Biochemist: The target is a bacterial helix-turn-helix protein.

Target sequence: MTPNPVSDLGGYLKEQRQQAQLSLRQLAERSGISNPYLSQIERGLKKPSAEILQSLAKGLRISAEQLYVQAGILDEVGEAEAMIDTRVAIKSDPLLTAKQRKVLLDLYSSFLDE

Starting minibinder: SAEERIEEAYRAYLKEQEYNREMGREIVANLRAHGFSEEAVEAVRADARDEAENITRIFENKVAQILAEAQ

Here is the predicted structure of the unmutated complex.
Amino acid sequence: MTPNPVSDLGGYLKEQRQQAQLSLRQLAERSGISNPYLSQIERGLKKPSAEILQSLAKGLRISAEQLYVQAGILDEVGEAEAMIDTRVAIKSDPLLTAKQRKVLLDLYSSFLDE
Amino acid sequence: SAEERIEEAYRAYLKEQEYNREMGREIVANLRAHGFSEEAVEAVRADARDEAENITRIFENKVAQILAEAQ
């Protein structure tokens, strides 16, 4: 019997880790979490916080959004539970120059500080 | 050299396998000390076997990469 489909967070993490050719130890080290904790996450015994998911995404070199969707934190269309989406989108937009990026970030921040 | 890189990869593989075995034994010992079922122990052992296969695959891929880069 195969495990749950790829929509399973733990199974998805394991699959992404193996595709990245990382041992369990290597991903845990890169993510700053303990081996036993990562093992429990992959087995579906622990549900990681958004902060832990971000650390795992960094270690896997994939977007945190992919993990948030798998964890049920975020819709496929990226609803506003991702509190940094606007600033992340600006920072990572390949069509913006460095000058344009700074202007947009400063403007956005000013609206939030009113 | 390619030979030196392969030898280094093999030593890393042995260390990863040793770490995996030690972690599996430690978890199993802890489960048994706290009265967990043999089904829980077998799940840990199955995970350790799967990880051993993953570590082997990582090593094989590294060797293939080294040989390809040497050509």

All structures and binding effects discussed here are predicted, not measured.

The first mutant carries E16F. What happens?

Structural biologist: Glu16, in the binder's first helix, hydrogen-bonds to target Ser23 and forms a salt bridge with target Arg25. Predicted binding is weaker with the change, so the starting design remains the baseline. The mutant cannot be placed reliably on the target, plausibly because phenylalanine supplies neither polar interaction.

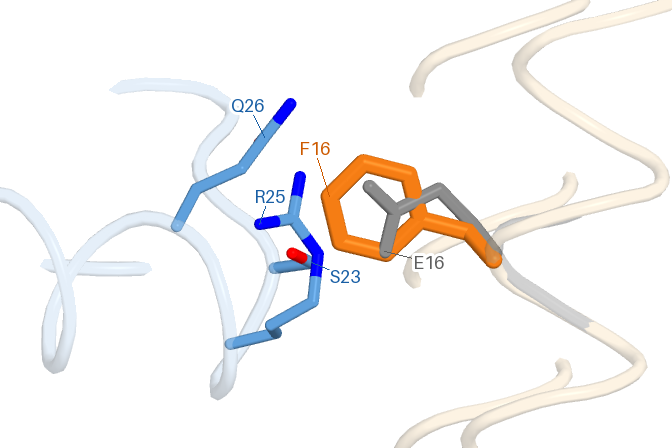
E16F laid onto the baseline pose, with the old side chain gray, the new one orange, and target Ser23, Arg25 and Gln26 blue. Dashes in these pictures mark polar contacts in a single prediction; the description keeps to bonds found in a majority of the models.

Biochemist: What about I27V, A43G and I58M together?

Structural biologist: Binder Ile27 and Ala43, in the first and second helices respectively, make no lasting target contact; second-helix Ile58 rests against target Gln21, Leu22 and Ser23. Predicted binding is stronger, and all three changes enter the baseline. Val27 meets target Pro36 and Gln40, Gly43 grazes target Arg43, and Met58 keeps isoleucine's partners. Binder Glu26 also reaches target Pro36, and binder Leu31 reaches target Leu45. Smaller side chains may let the helices settle closer, but no single change can take the credit.

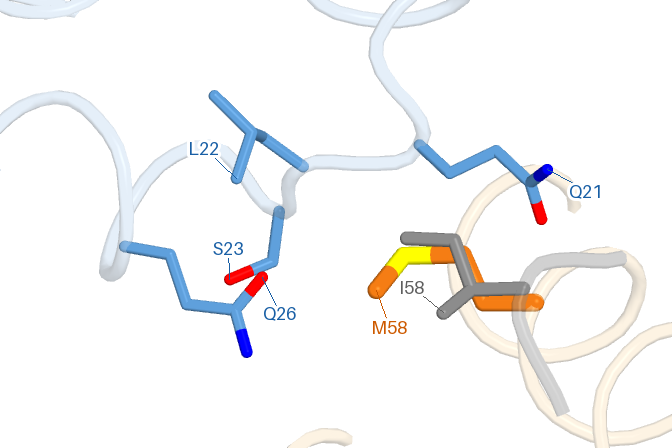
I58M beside target Gln21, Leu22, Ser23 and Gln26.

Biochemist: How does Y19L fare?

Structural biologist: Tyr19, in the binder's first helix, lies against target Arg25. The change weakens predicted binding and is dropped. Leucine only brushes that arginine, and binder Met23 loses contact with target Pro36. The broad ring probably supports arginine's flat charged group better in this setting.

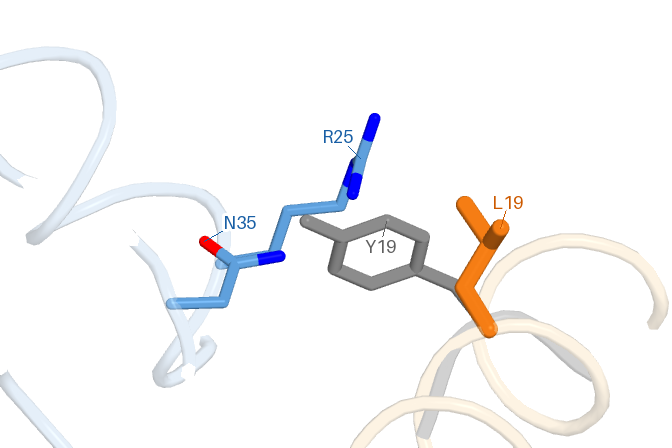
Y19L with target Arg25 and Asn35.

Biochemist: And E16K, Y19H and R57E?

Structural biologist: Binder Glu16 engages target Ser23 and Arg25, binder Tyr19 leans on that same arginine, and second-helix Arg57 skims target Gln18. Predicted binding is far weaker, so the baseline stands. No dependable bound arrangement emerges. Lysine near the target's positive Arg25 could be repelled, though the other changes may contribute.

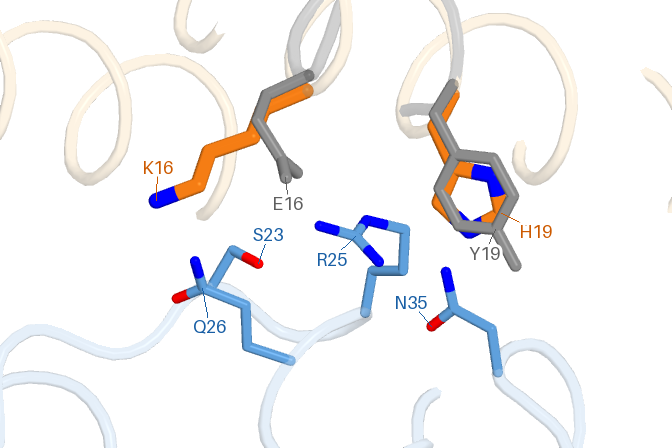
E16K and Y19H laid onto the baseline pose, near target Ser23, Arg25, Gln26 and Asn35.

Biochemist: What does N54H do?

Structural biologist: Asn54, in the binder's second helix, touches target Gln18 and hydrogen-bonds to the backbone of target Leu22. Histidine gives stronger predicted binding and joins the baseline. It makes the same contacts, so they don't explain the gain; perhaps its ring fills the space better while preserving the hydrogen bond.

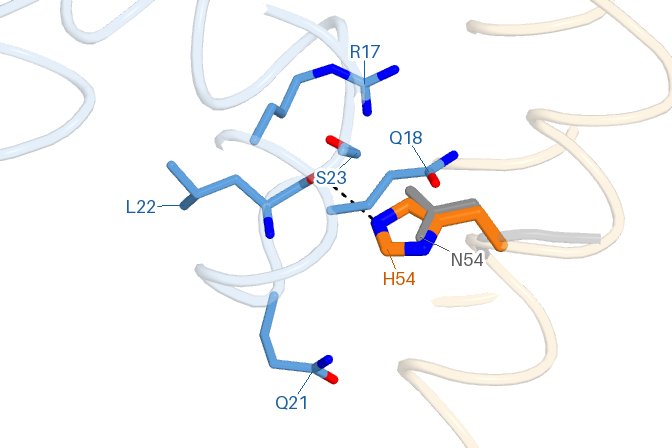
N54H among target Arg17, Gln18, Gln21, Leu22 and Ser23.

Biochemist: What about Y19L on this baseline?

Structural biologist: Binder Tyr19 still rests on target Arg25. Predicted binding is again weaker, and tyrosine stays. This time leucine does sit against the arginine, which suggests that contact alone doesn't replace what the aromatic ring offers here.

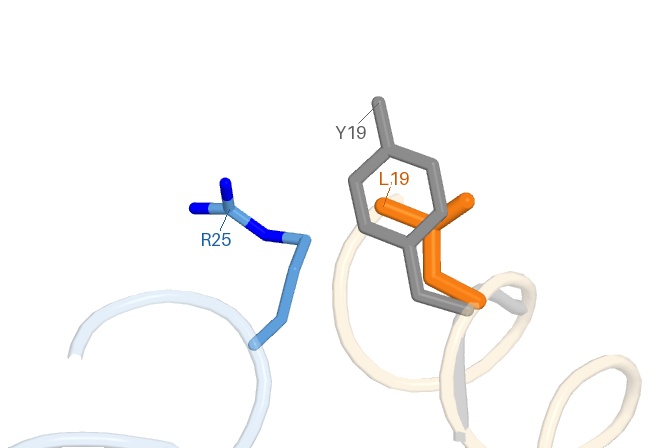
Y19L beside target Arg25, with the old binder laid onto the new pose.

Biochemist: How about A40D, D50E and H54N?

Structural biologist: All lie in the binder's second helix. Ala40 has no regular target partner, Asp50 forms a salt bridge with target Lys14 and a hydrogen bond with target Gln18, and His54 contacts target Gln18 and Leu22. Predicted binding is essentially unchanged, so none is adopted. Glu50 and Asn54 preserve those interactions, Asp40 finds no partner, and binder Asp47 gains a salt bridge to target Lys14. The other changes may offset giving up histidine.

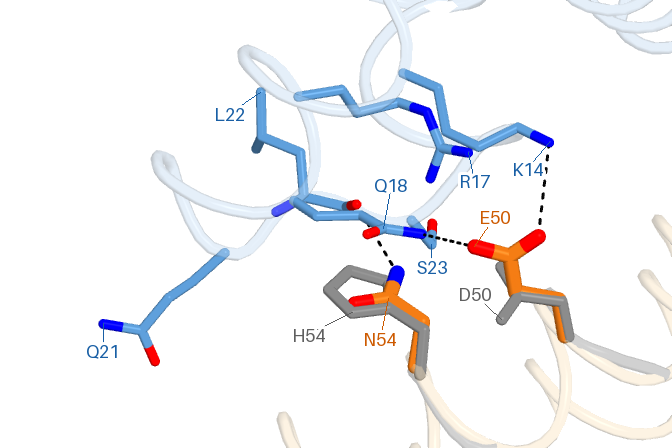
H54N and D50E with target residues including Lys14, Gln18 and Leu22.

Biochemist: And A33R with A40D?

Structural biologist: Neither binder alanine, at 33 in the first helix or 40 in the second, consistently touches the target. The pair makes predicted binding stronger and is carried forward. The new residues lack steady target contacts too, leaving the gain unexplained. Longer-range electrostatics or an effect on the binder's own fold is possible.

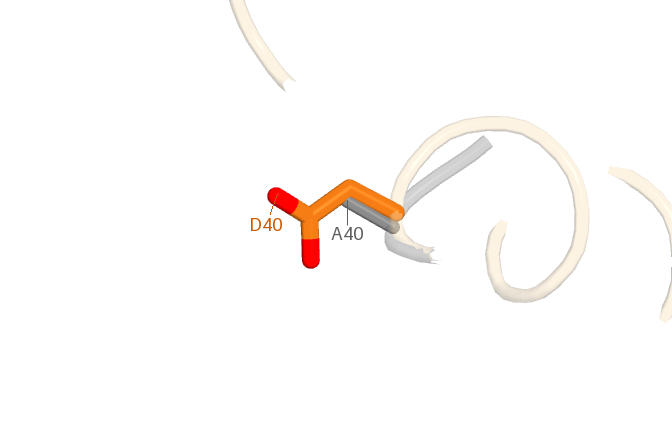
A40D, with no target residue close enough to be drawn.

Biochemist: What comes of V44I?

Structural biologist: Val44, in the binder's second helix, lightly touches target Arg43 and Leu45. Predicted binding stays about level, and the baseline keeps valine. Isoleucine fits more fully against both, binder Tyr19 gains packing and a hydrogen bond with target Asn35, and binder Asp40 meets target Leu45. Why these additions bring no benefit is unclear.

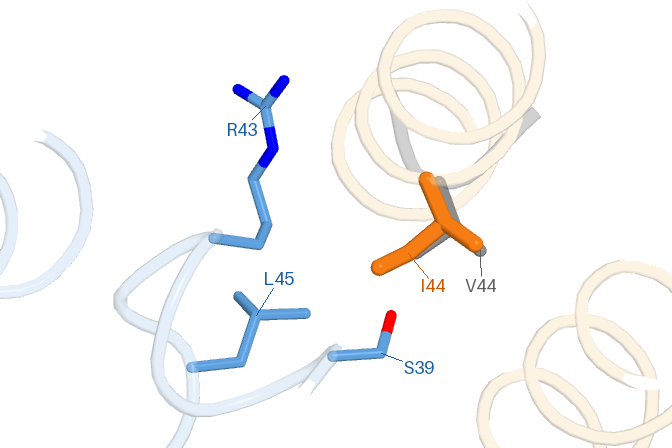
V44I near target Ser39, Arg43 and Leu45.

Biochemist: What about G43W, H54E and M58T?

Structural biologist: Along the binder's second helix, Gly43 hydrogen-bonds through its backbone to target Arg43, His54 engages target Gln18 and Leu22, and Met58 covers target Gln21 through Ser23. This mutant has much weaker predicted binding and is set aside. Its placement is uncertain. Tryptophan might crowd the close backbone approach, while glutamate adds a charge and threonine offers less packing surface; their effects can't be separated.

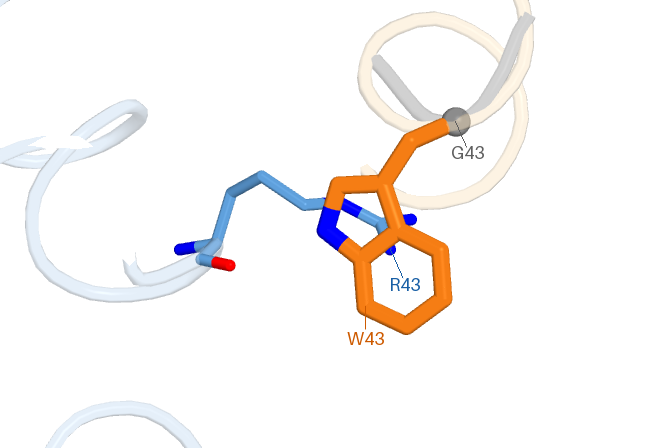
G43W laid onto the baseline pose beside target Arg43.

Biochemist: How do Y19L, A29E and N30H fare together?

Structural biologist: In the binder's first helix, Tyr19 supports target Arg25, Ala29 has no stable target contact, and Asn30 grazes target Gln40. Predicted binding comes out far weaker, leaving the baseline as it is. The replacements make similar contacts, but binder Met23 loses target Pro36 and binder Val27 loses target Gln40. The helix may sit less snugly, with Y19L a plausible contributor.

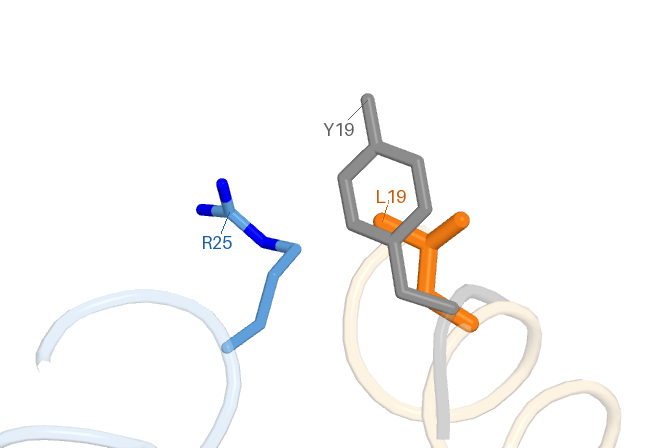
Y19L next to target Arg25.

Biochemist: And D47E with E51L?

Structural biologist: Both sit in the binder's second helix. Asp47 forms a salt bridge with target Arg43. Glu51 forms one with target Arg17, and also lies against target Leu24 and hydrogen-bonds to its backbone. Predicted binding is much weaker, and neither change is kept. No trustworthy pose results. I suspect leucine's inability to replace those polar bonds, although the longer acid at 47 could also matter.

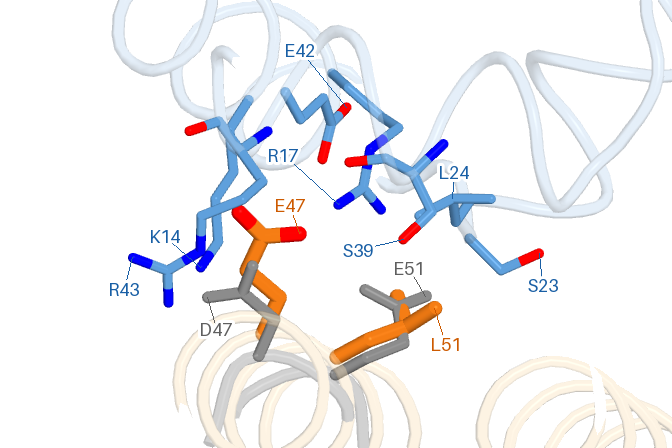
E51L and D47E laid onto the baseline pose, with target residues including Arg17, Leu24 and Arg43.

Biochemist: What happens with N30H, H54N and M58I?

Structural biologist: Binder Asn30 skims target Gln40, while binder His54 and Met58 together cover target Gln18 and Gln21 through Ser23. Weaker predicted binding leaves the baseline in place. Each replacement keeps the same partners; binder Asp47 gains a salt bridge to target Lys14, but binder Val27 loses target Gln40. Undoing the favorable N54H probably accounts for some of the decline.

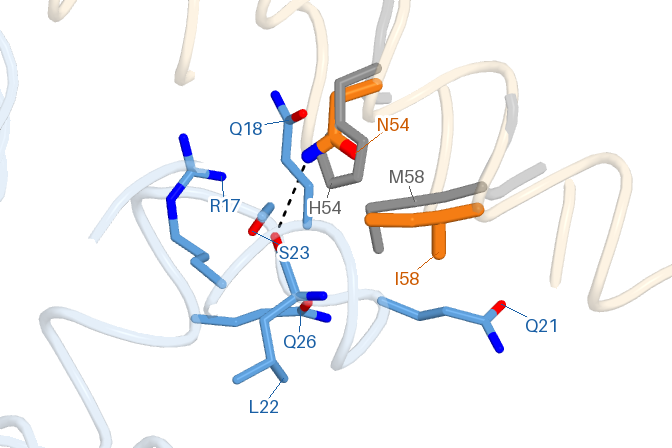
M58I and H54N with target residues including Gln18, Gln21, Leu22 and Ser23.

Biochemist: How about E16S, Y19W and N30E?

Structural biologist: On the binder's first helix, Glu16 and Tyr19 both hold target Arg25, Glu16 also bonds to target Ser23, and Asn30 just reaches target Gln40. The mutant is far weaker in predicted binding and is discarded. Its contacts can't be assigned with confidence. Serine cannot form the salt bridge, a likely cost, and tryptophan's bulk or the new charge at 30 may add to it.

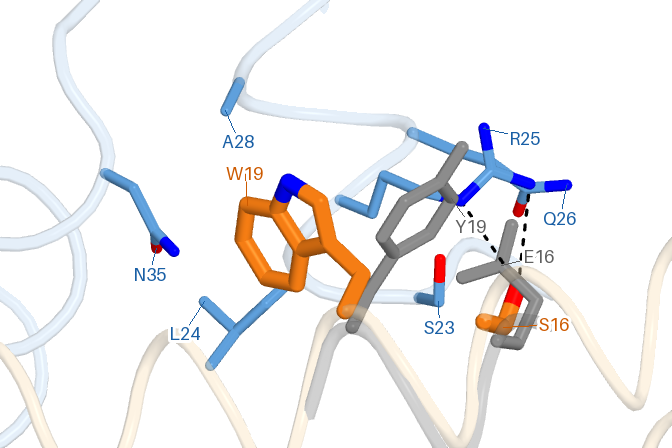
Y19W and E16S with target residues including Ser23, Arg25, Gln26 and Asn35.

Biochemist: What about Y19L, V44T and A48F?

Structural biologist: Binder Tyr19 lies against target Arg25. In the second helix, Val44 brushes target Arg43 and Leu45, and Ala48 makes no lasting target contact. Predicted binding is stronger, so this becomes the baseline. Phe48 reaches target Leu24, Leu19 stays against target Arg25, and Thr44 grazes target Ser39 and Arg43.

Binder Glu16 adds packing with target Ser23 and Gln26, binder Met23 trades target Pro36 and Ser39 for Arg25, and binder Val27 loses target Gln40. Since Y19L alone is unfavorable on earlier baselines, the new hydrophobic contact at 48 is an appealing explanation, though it isn't isolated.

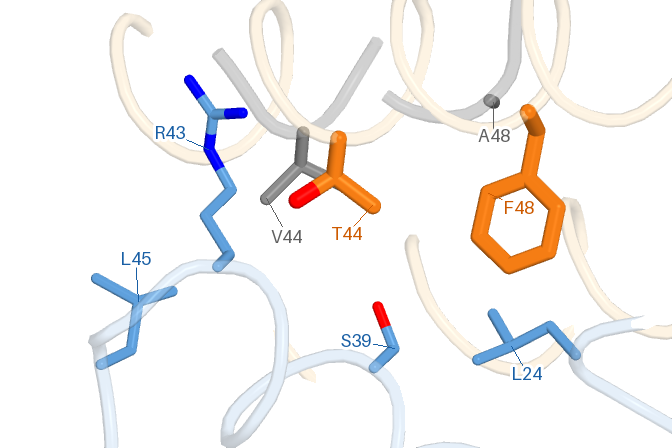
V44T and A48F with target Leu24, Ser39, Arg43 and Leu45.

Biochemist: And E8R, V27T and F48Q?

Structural biologist: Glu8, early in the binder's first helix, has no regular target partner. Binder Val27 nestles against target Asn35, Pro36 and Ser39, and binder Phe48 against target Leu24. Predicted binding turns far weaker, and the baseline holds. Arg8 and Gln48 make no steady target contact, while Thr27 only skims target Pro36 and Ser39.

Binder Met23, Glu26 and Glu51 lose contacts with target Arg25, Asn35 and Ser23, respectively, although binder Asp50 gains a salt bridge to target Lys14. Making two hydrophobic packing residues polar is the likely cost.

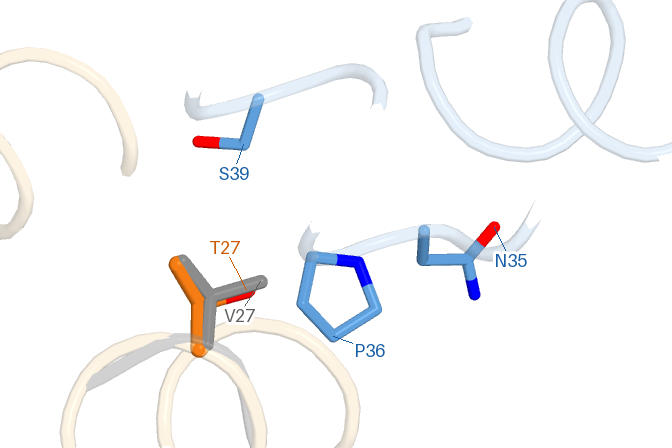
V27T near target Asn35, Pro36 and Ser39, with the old binder laid onto the new pose.

Biochemist: What does D50E do alone?

Structural biologist: Asp50, in the binder's second helix, now scarcely reaches target Lys14. Predicted binding is about the same, so aspartate stays. The longer glutamate forms a salt bridge with that lysine, but the cost of shedding water and restraining flexible side chains may cancel the benefit.

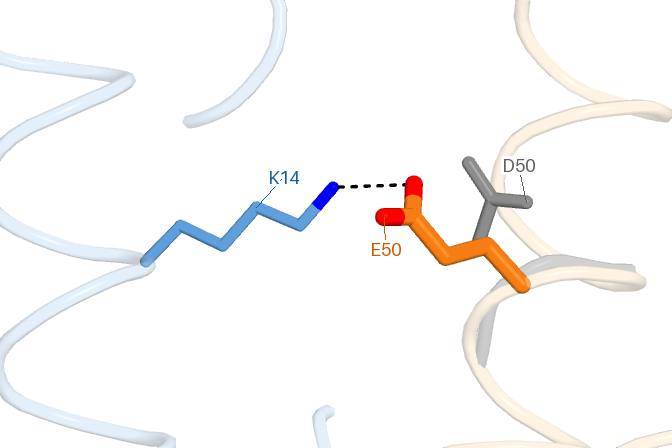
D50E beside target Lys14.

Biochemist: Which design is best overall?

Structural biologist: The one carrying Y19L, I27V, A33R, A40D, A43G, V44T, A48F, N54H and I58M. Its predicted binding is far stronger than the starting design's, and its interface is modelled with confidence.

Final sequence: SAEERIEEAYRAYLKEQELNREMGREVVANLRRHGFSEEDVEGTRADFRDEAEHITRMFENKVAQILAEAQ

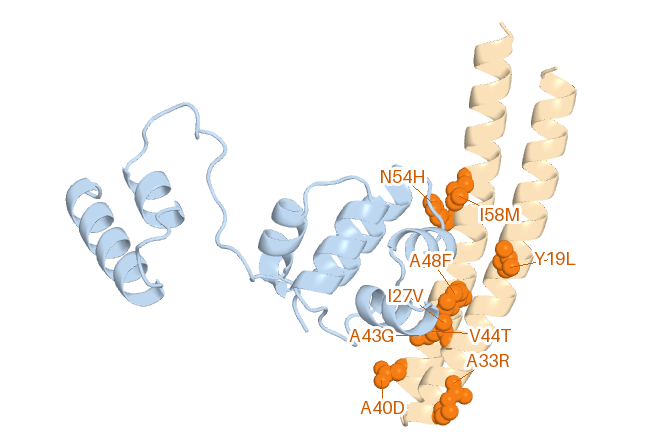
The whole final complex, with the target pale blue, the binder pale orange and side chains that differ from the start as orange spheres.

Biochemist: So what does this target want from a binder?

Structural biologist: The predictions favor acidic side chains facing its arginines: binder Glu16, Asp47 and Glu51 pair with target Arg25, Arg43 and Arg17, respectively. Only Glu16 is tested alone, so its evidence is the most direct.

They also favor hydrophobic packing, with binder Phe48 on target Leu24, Val27 around target Pro36, Met23 against target Leu24, Arg25 and Asn35, and Met58 along target Gln21 through Ser23. At binder position 54, histidine is preferred to asparagine beside target Gln18 and the Leu22 backbone, while glycine at 43 seems to suit the close approach to target Arg43. Binder Arg33 and Asp40 help as a pair, for unclear reasons. At binder position 19, tyrosine beats leucine in single changes; leucine comes out ahead only alongside V44T and A48F.

The predictions argue against removing the acids at binder positions 16 and 51, making 27 and 48 polar, or putting bulk at 43, though most of that evidence comes from combined changes. An extra contact, as with V44I or D50E, does not by itself make predicted binding stronger.